# Side-chain requirements for a minibinder to a DUF1788 protein

The site examined on this DUF1788 domain-containing protein from Methanomicrobiales posed a mixed chemical problem. A binder had to cover aromatic and aliphatic side chains on helices and loops while accommodating the charges and exposed backbone groups among them. All structures and effects on binding described here are a model's predictions, and none was measured.

Target sequence: MTKLQNLSKKYKDHVELEWQRNISGPEKVWFCIYDPNSERKIRAGIKEFEIYTIQSGHKWTEIDLSPFFEEWLSANEYREEYFSEPEYLLDDLTELKEFLVGKIREKTTDSDEDTVIAVLGIASMFGILRASQIVELIIDKIKISGRLLVFFPGERDKNNYRLLKARDGWNYLAYPIEAEED

Starting binder, 74 residues: SDLSPEEKAEREKKEFIEVVADVAQVFIDAAIENPNSEKFTIVNLLYLIRQAWEMQQAGAPKEEYVAAVKEYLQ

Structure prediction before any mutation:
Amino acid sequence: MTKLQNLSKKYKDHVELEWQRNISGPEKVWFCIYDPNSERKIRAGIKEFEIYTIQSGHKWTEIDLSPFFEEWLSANEYREEYFSEPEYLLDDLTELKEFLVGKIREKTTDSDEDTVIAVLGIASMFGILRASQIVELIIDKIKISGRLLVFFPGERDKNNYRLLKARDGWNYLAYPIEAEED
Amino acid sequence: SDLSPEEKAEREKKEFIEVVADVAQVFIDAAIENPNSEKFTIVNLLYLIRQAWEMQQAGAPKEEYVAAVKEYLQ
Repeated sequence: MTKLQNLSKKYKDHVELEWQRNISGPEKVWFCIYDPNSERKIRAGIKEFEIYTIQSGHKWTEIDLSPFFEEWLSANEYREEYFSEPEYLLDDLTELKEFLVGKIREKTTDSDEDTVIAVLGIASMFGILRASQIVELIIDKIKISGRLLVFFPGERDKNNYRLLKARDGWNYLAYPIEAEED
Repeated sequence: SDLSPEEKAEREKKEFIEVVADVAQVFIDAAIENPNSEKFTIVNLLYLIRQAWEMQQAGAPKEEYVAAVKEYLQ
């Protein structure tokens, strides 16, 4: 069994479980952890995750973060100022965060208690926004009714999650979905 | 050129988005190889985007500005 097949089976087993009602926001968050070098394989296999979700009686909504920074920068009225003085962007990430929320809201308008919202491409924000900022932004602004599945290229040690295996991780209480080691 | 102002602006926007996407991909690939380098910051990303865009506007093909970005991130 390949690591991708093992990972998707772990997801299938989890999404088929009876969903608990009246749980807290963090209890609705699932991290699918995979090796950053497997990104192409993960993306090629996303349909299996969708199929398992639908077969379990739930809905699937998919959000890819990867194009949003270039879309935002290309349309930003201060783009030339940021090129001249990049430090200004460090002080003004609120506009980027508001843009991300708007894009995510567009994709999640019809989501409900039976919906898995799947987020891809979180690594596209590496060096721009921390993974913790992105996940907390979604939880705070999108008000997840069903479940949030974050595809997370990195590693987990207990409750510590490191995007791209960087040494600066963050502690978070989410349900981890990961392939078993050989 | 025979392009209208609107057509020129649309072409430039598409080219800019492509350059940003190319630089972002090199940035992510480099971070996978050495995630603890201090080079992976928004400031450096903007610097690299600006450099790549200036090269593209001067006629450099994708492989040239991608190579320059890779060299910086090594």

The binder's first helix ran past target Glu70, Leu73 and Ser124, its second helix faced target Phe83, Pro86 and Leu89, and the loop between them reached target Phe126 and Arg167. Each design was made from, and compared with, the best sequence so far, called the parent sequence. Edits always refer to binder residues.

## The helical face and the connecting loop

Val20Ile + Leu46Lys was computed to be unfavorable. In the second helix, Leu46 had rested against target Leu73, Phe83, Pro86 and Leu89, whereas Lys46 lay by target Glu87 and Leu90 and formed a salt bridge with Asp91. In the first helix, position 20 moved from target Glu70 to Phe69 and Leu73. The whole binder shifted, and its Phe16 left target Leu73, Ser74 and Arg79. A charge may have suited the nonpolar patch poorly, although the two edits were not separated.

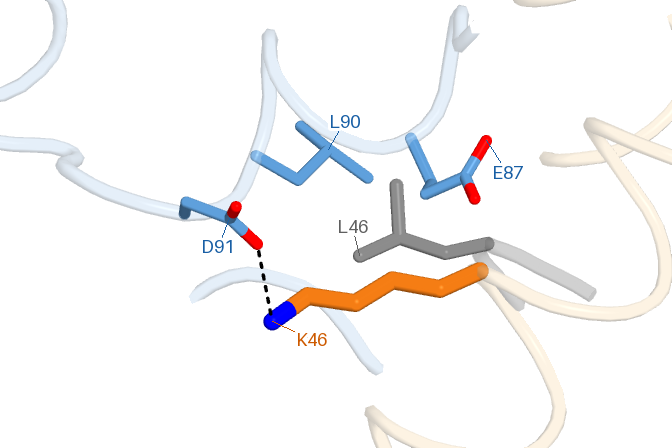
Leu46Lys near target Glu87, Leu90 and Asp91, with the old binder laid onto the new pose, the old side chain in gray, the new one in orange and target residues in blue. Throughout, dashed lines are the polar contacts of just the one model drawn; the text follows the consensus of the predictions, so the two can differ.

Asn36Gln, in the loop, left predicted affinity about the same. Asn36 had lain against target Arg167 and hydrogen-bonded to its backbone. The longer amide also touched and hydrogen-bonded to Arg167, which may explain why it was tolerated, although binder Pro35 lost contact with target Ala166.

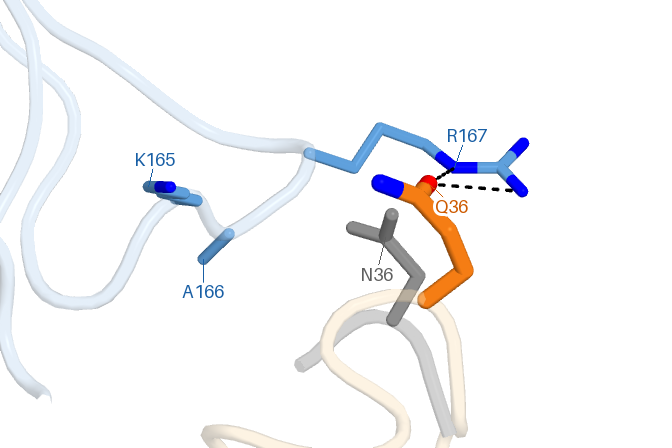
Asn36Gln beside target Lys165, Ala166 and Arg167.

With Leu46Phe, computed binding went down. The ring kept target Leu73, Phe83 and Pro86, gave up Leu89, and reached Phe69, Trp72, Tyr82 and Leu90. Broader contact brought no benefit, perhaps because the ring was too bulky to settle between the helices.

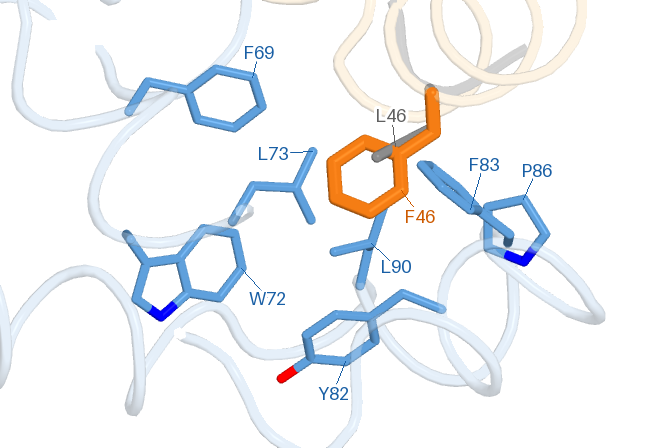
Leu46Phe among target Phe69, Trp72, Leu73, Tyr82, Phe83, Pro86 and Leu90.

The predicted effect of Phe40Asp + Val43Ala was negative. Loop residue Phe40 had leaned on target Phe126, but Asp40 found no lasting partner. In the second helix, Ala43 retained target Pro86 but no longer reached Leu90. Binder Ile28 and Ile32 also lost target Ser124 and Leu164, respectively. The reduced nonpolar coverage probably outweighed a new salt bridge between binder Glu38 and target Arg130, but neither edit could be blamed individually.

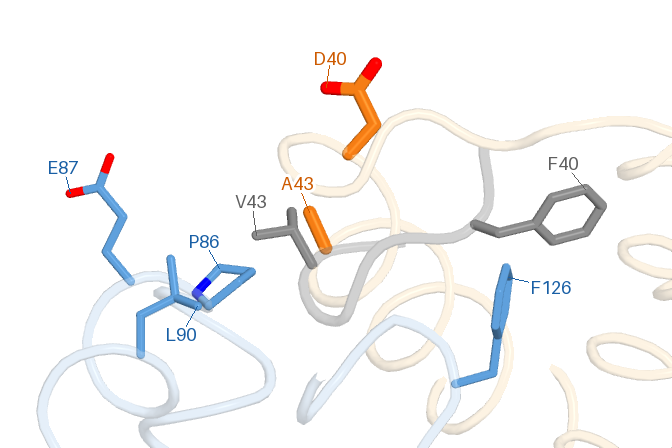
Phe40Asp + Val43Ala with target Pro86, Glu87, Leu90 and Phe126.

Predicted affinity fell with Asn36Tyr. Tyrosine hydrogen-bonded to target Arg167 through its own backbone but lacked the packing that asparagine had provided. Binder Pro35 again lost target Ala166, but that had also happened with the tolerated glutamine, so the poorer fit against Arg167 was the likelier cause.

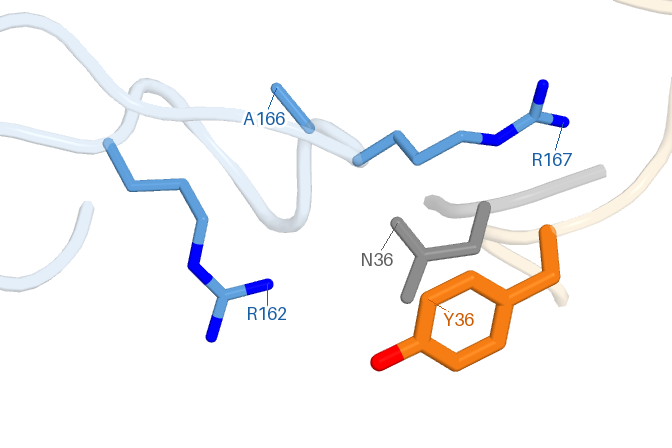
Asn36Tyr near target Arg162, Ala166 and Arg167.

Leu46Asn made no appreciable difference to computed binding. Asparagine gave up target Leu73 and Pro86, stayed against Phe83 and Leu89, and both touched Tyr82 and hydrogen-bonded to its backbone. Binder Glu12 gained a salt bridge with target Arg79. Taken with the lysine and phenylalanine designs, this suggested that a compact, uncharged side chain mattered more here than hydrophobicity. The starting binder remained the parent sequence.

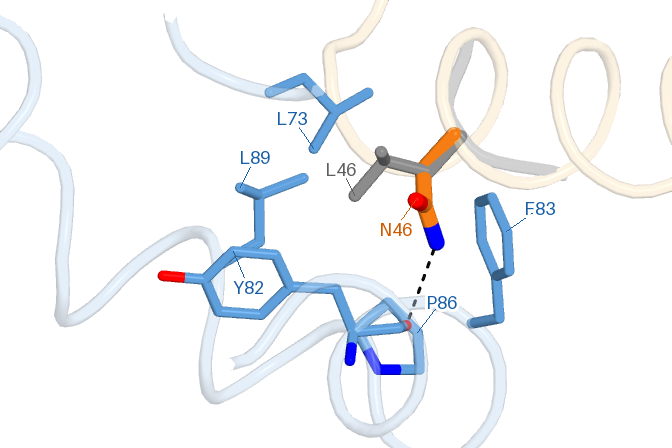
Leu46Asn among target Leu73, Tyr82, Phe83, Pro86 and Leu89.

## The second helix and the surface around target Phe126

Asn34Asp + Ile42Leu was computed to be favorable. Loop position 34 had no steady contact with the target before or after. At the start of the second helix, Leu42 preserved isoleucine's contacts with target Leu89 and Ile128 and its backbone hydrogen bond with Gly127, and added Leu90. Binder Leu46 lost target Leu89. Leucine's branching farther from the backbone may have fitted this aliphatic patch better, but a contribution from Asp34 could not be excluded. Both edits were carried forward in the new parent sequence.

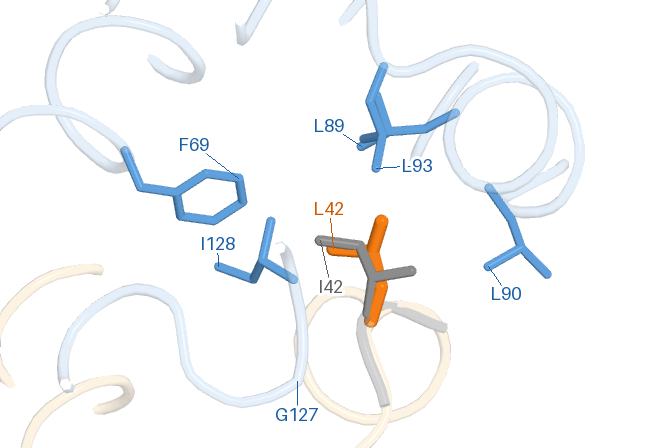
Ile42Leu with target Phe69, Leu89, Leu90, Leu93, Gly127 and Ile128.

Arg50Val, farther along the second helix, was expected to hurt binding. Both side chains touched target Phe83, and binder Leu46 regained target Leu89, so the contacts did not explain the decline. Valine's weaker preference for helices was one possible factor.

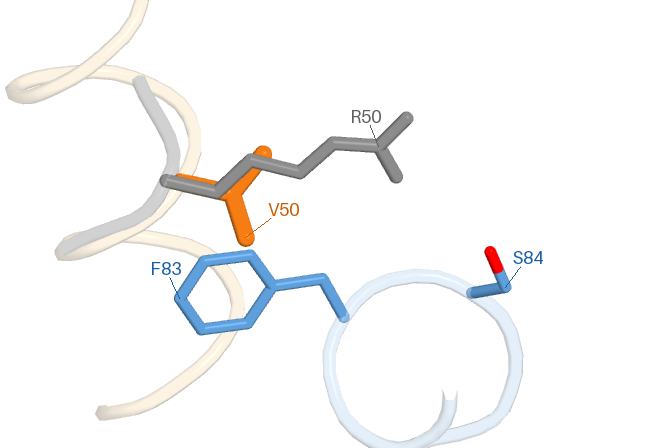
Arg50Val beside target Phe83 and Ser84.

The predicted effect of Phe27Tyr, in the first helix, was neutral. Phenylalanine had only grazed target Phe126, while tyrosine settled against it and hydrogen-bonded to its backbone. The bond may only have repaid the cost of taking the hydroxyl out of water.

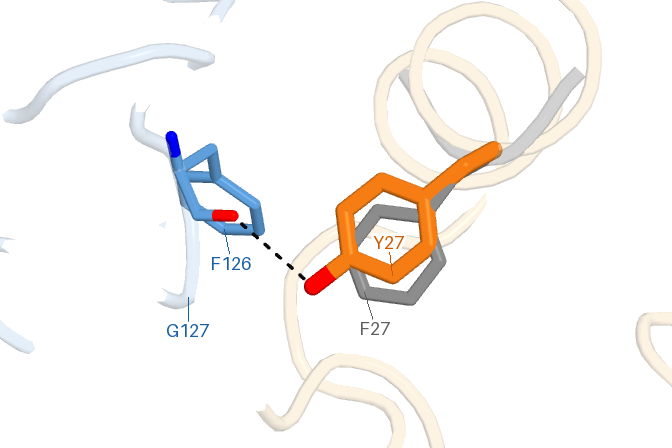
Phe27Tyr next to target Phe126 and Gly127.

Computed binding held steady with Phe40Asn. The amide stayed against target Phe126, as the ring had, indicating that this loop position did not require an aromatic residue.

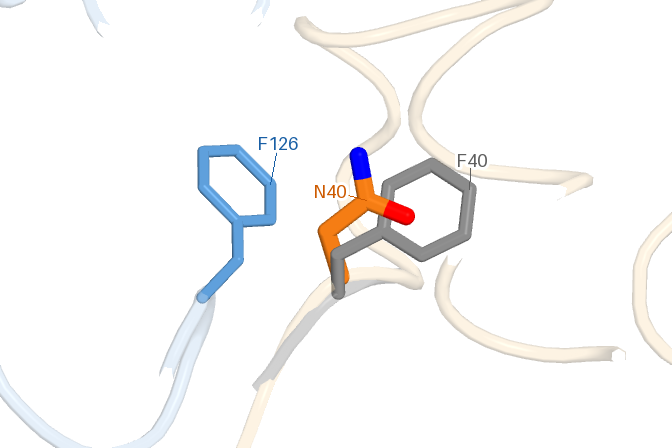
Phe40Asn beside target Phe126.

For Phe40Tyr + Leu42Pro, predicted affinity fell sharply. Tyr40 maintained the contact with target Phe126. Pro42 touched target Leu89, Leu90 and Gly127, but lost Ile128 and the backbone hydrogen bond with Gly127, and binder Ile32 lost target Leu164. Proline has no backbone NH to donate, which made it the more plausible cause, though it was not tested alone.

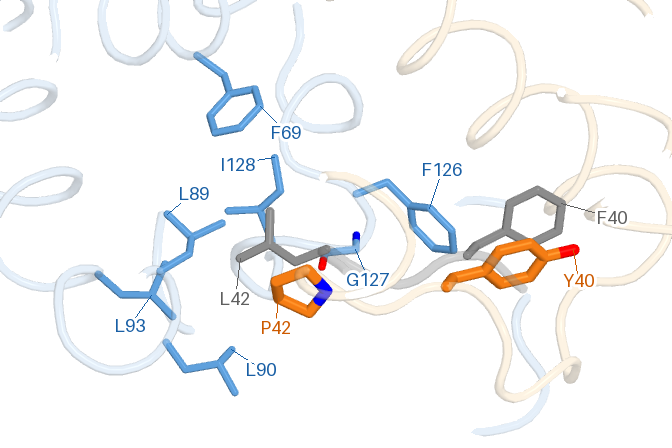
Phe40Tyr + Leu42Pro with target Leu89, Leu90, Phe126, Gly127 and Ile128.

## The outer surface and the loop

Gln56Arg was expected neither to help nor to hurt. Neither side chain made persistent contact with the target from this part of the second helix, so the added charge had no evident partner there.

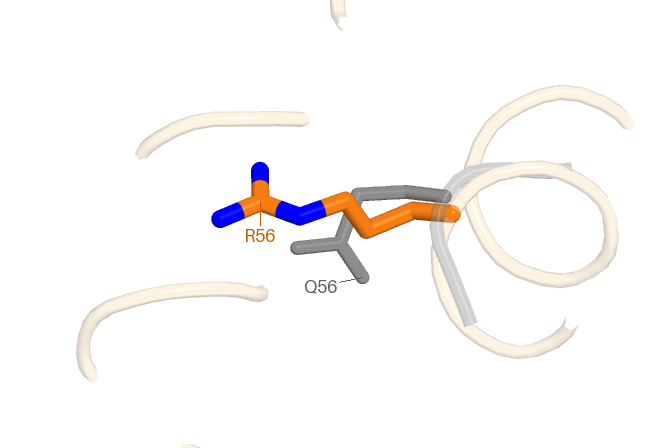
Gln56Arg, with no target residue close enough to be drawn.

Computed binding went down with Asn36Glu + Thr41Val, both in the loop. Asn36 had contacted target Ala166 and Arg167 and hydrogen-bonded to the Arg167 backbone. Glu36 merely brushed Arg167, forming no salt bridge, and binder Pro35 lost target Ala166. Position 41 remained in marginal contact with target Gly127. Glutamate's inability to donate a side-chain hydrogen bond offered an explanation, although Thr41Val may also have mattered.

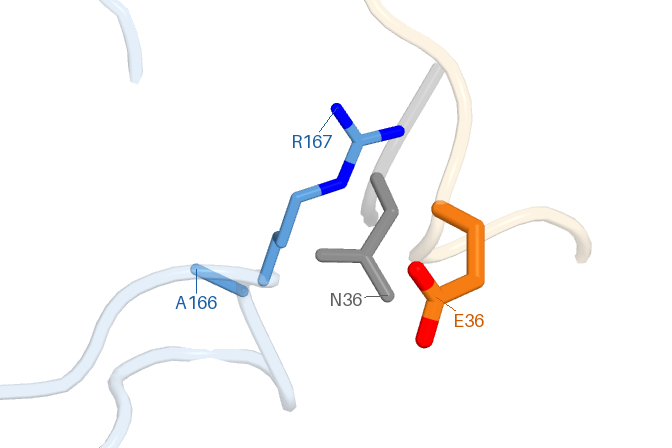
Asn36Glu near target Ala166 and Arg167.

Glu63Ser, in the third helix, left predicted affinity essentially unchanged. This position engaged the target neither before nor after removal of the charge.

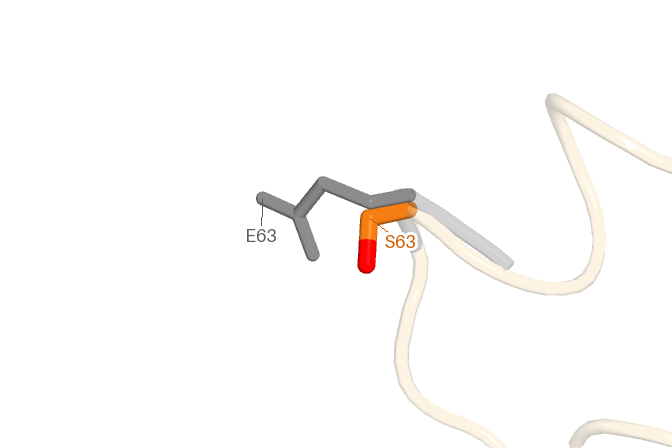
Glu63Ser, with no target residue near enough to show.

## The aliphatic patch and the first helix

Leu42Arg was computed to be unfavorable. Arginine kept target Leu90, Ile128 and the backbone bond with Gly127, exchanged Leu89 for Leu93, and added a hydrogen bond to the Ile128 backbone. That bond probably did not compensate for placing a charge among aliphatic side chains.

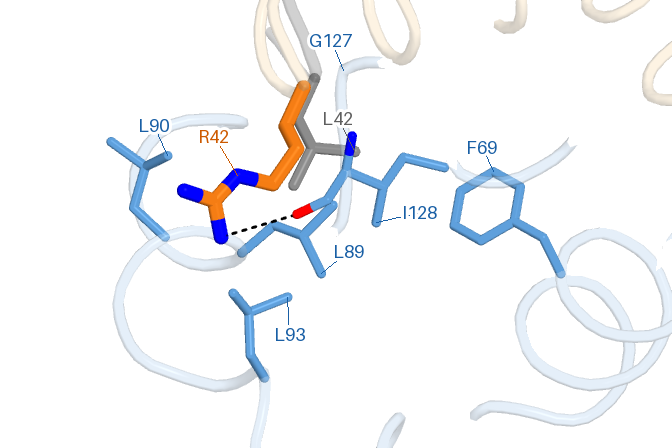
Leu42Arg among target Leu89, Leu90, Leu93, Gly127 and Ile128.

Predicted affinity rose with Ala24Lys, in the first helix. Alanine had made no steady contact with the target. Lysine reached across to form a salt bridge with target Glu70 and hydrogen bonds to the backbones of Ser66 and Ser124, while also lying against Ser124. Binder Val20 and Phe27 gained packing against target Phe69 and Phe126, respectively. The charge probably helped because an acidic side chain and backbone oxygens were placed to receive it. This edit was retained.

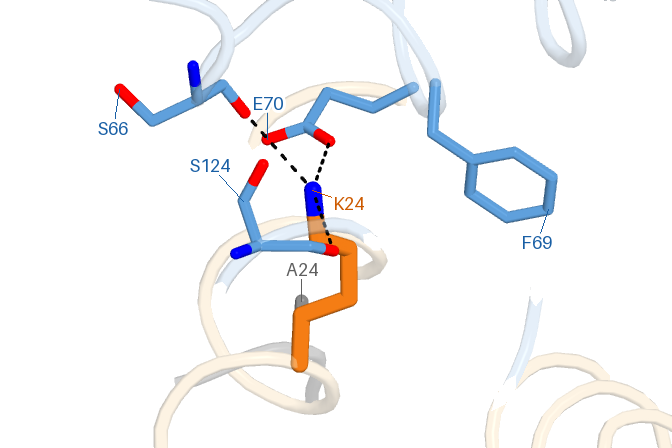
Ala24Lys with target Ser66, Phe69, Glu70 and Ser124.

## What the target favored

The best design overall carried Ala24Lys + Asn34Asp + Ile42Leu. Its computed binding exceeded that of the starting binder, and its interface was predicted with confidence.

Final sequence: SDLSPEEKAEREKKEFIEVVADVKQVFIDAAIEDPNSEKFTLVNLLYLIRQAWEMQQAGAPKEEYVAAVKEYLQ

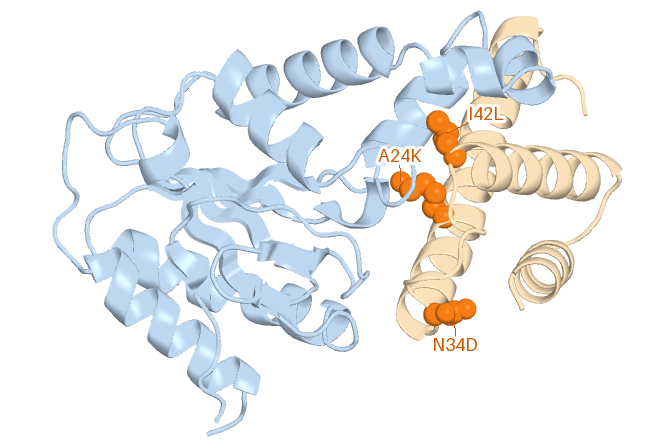
The final complex, with the target in pale blue, the binder in pale orange and the side chains that differ from the start as orange spheres.

The predictions favored a largely nonpolar binder face. Binder Phe16, Ile17 and Val20 covered the target surface from Phe69 to Phe83, Phe27 and Ala31 met target Phe126, and Leu42, Val43, Leu45, Leu46 and Ile49 covered the patch spanning target Phe83, Pro86, Leu89, Leu90 and Ile128. Binder position 42 did best with an aliphatic side chain and a backbone able to bond with target Gly127. Position 46 suited compact leucine or asparagine, position 40 accepted phenylalanine or asparagine, and position 50 preferred arginine to valine.

Among polar contacts, the predictions favored lysine at binder position 24, facing target Glu70 and nearby backbone oxygens, and a neutral amide at 36, facing target Arg167. They argued against arginine at 42, phenylalanine at 46 and tyrosine at 36. Proline at 42, lysine at 46 and acidic residues at 36 or 40 also appeared best avoided, on the weaker evidence of paired edits. Additional contacts helped only in some designs, apparently when the side chain's size and charge matched its surroundings.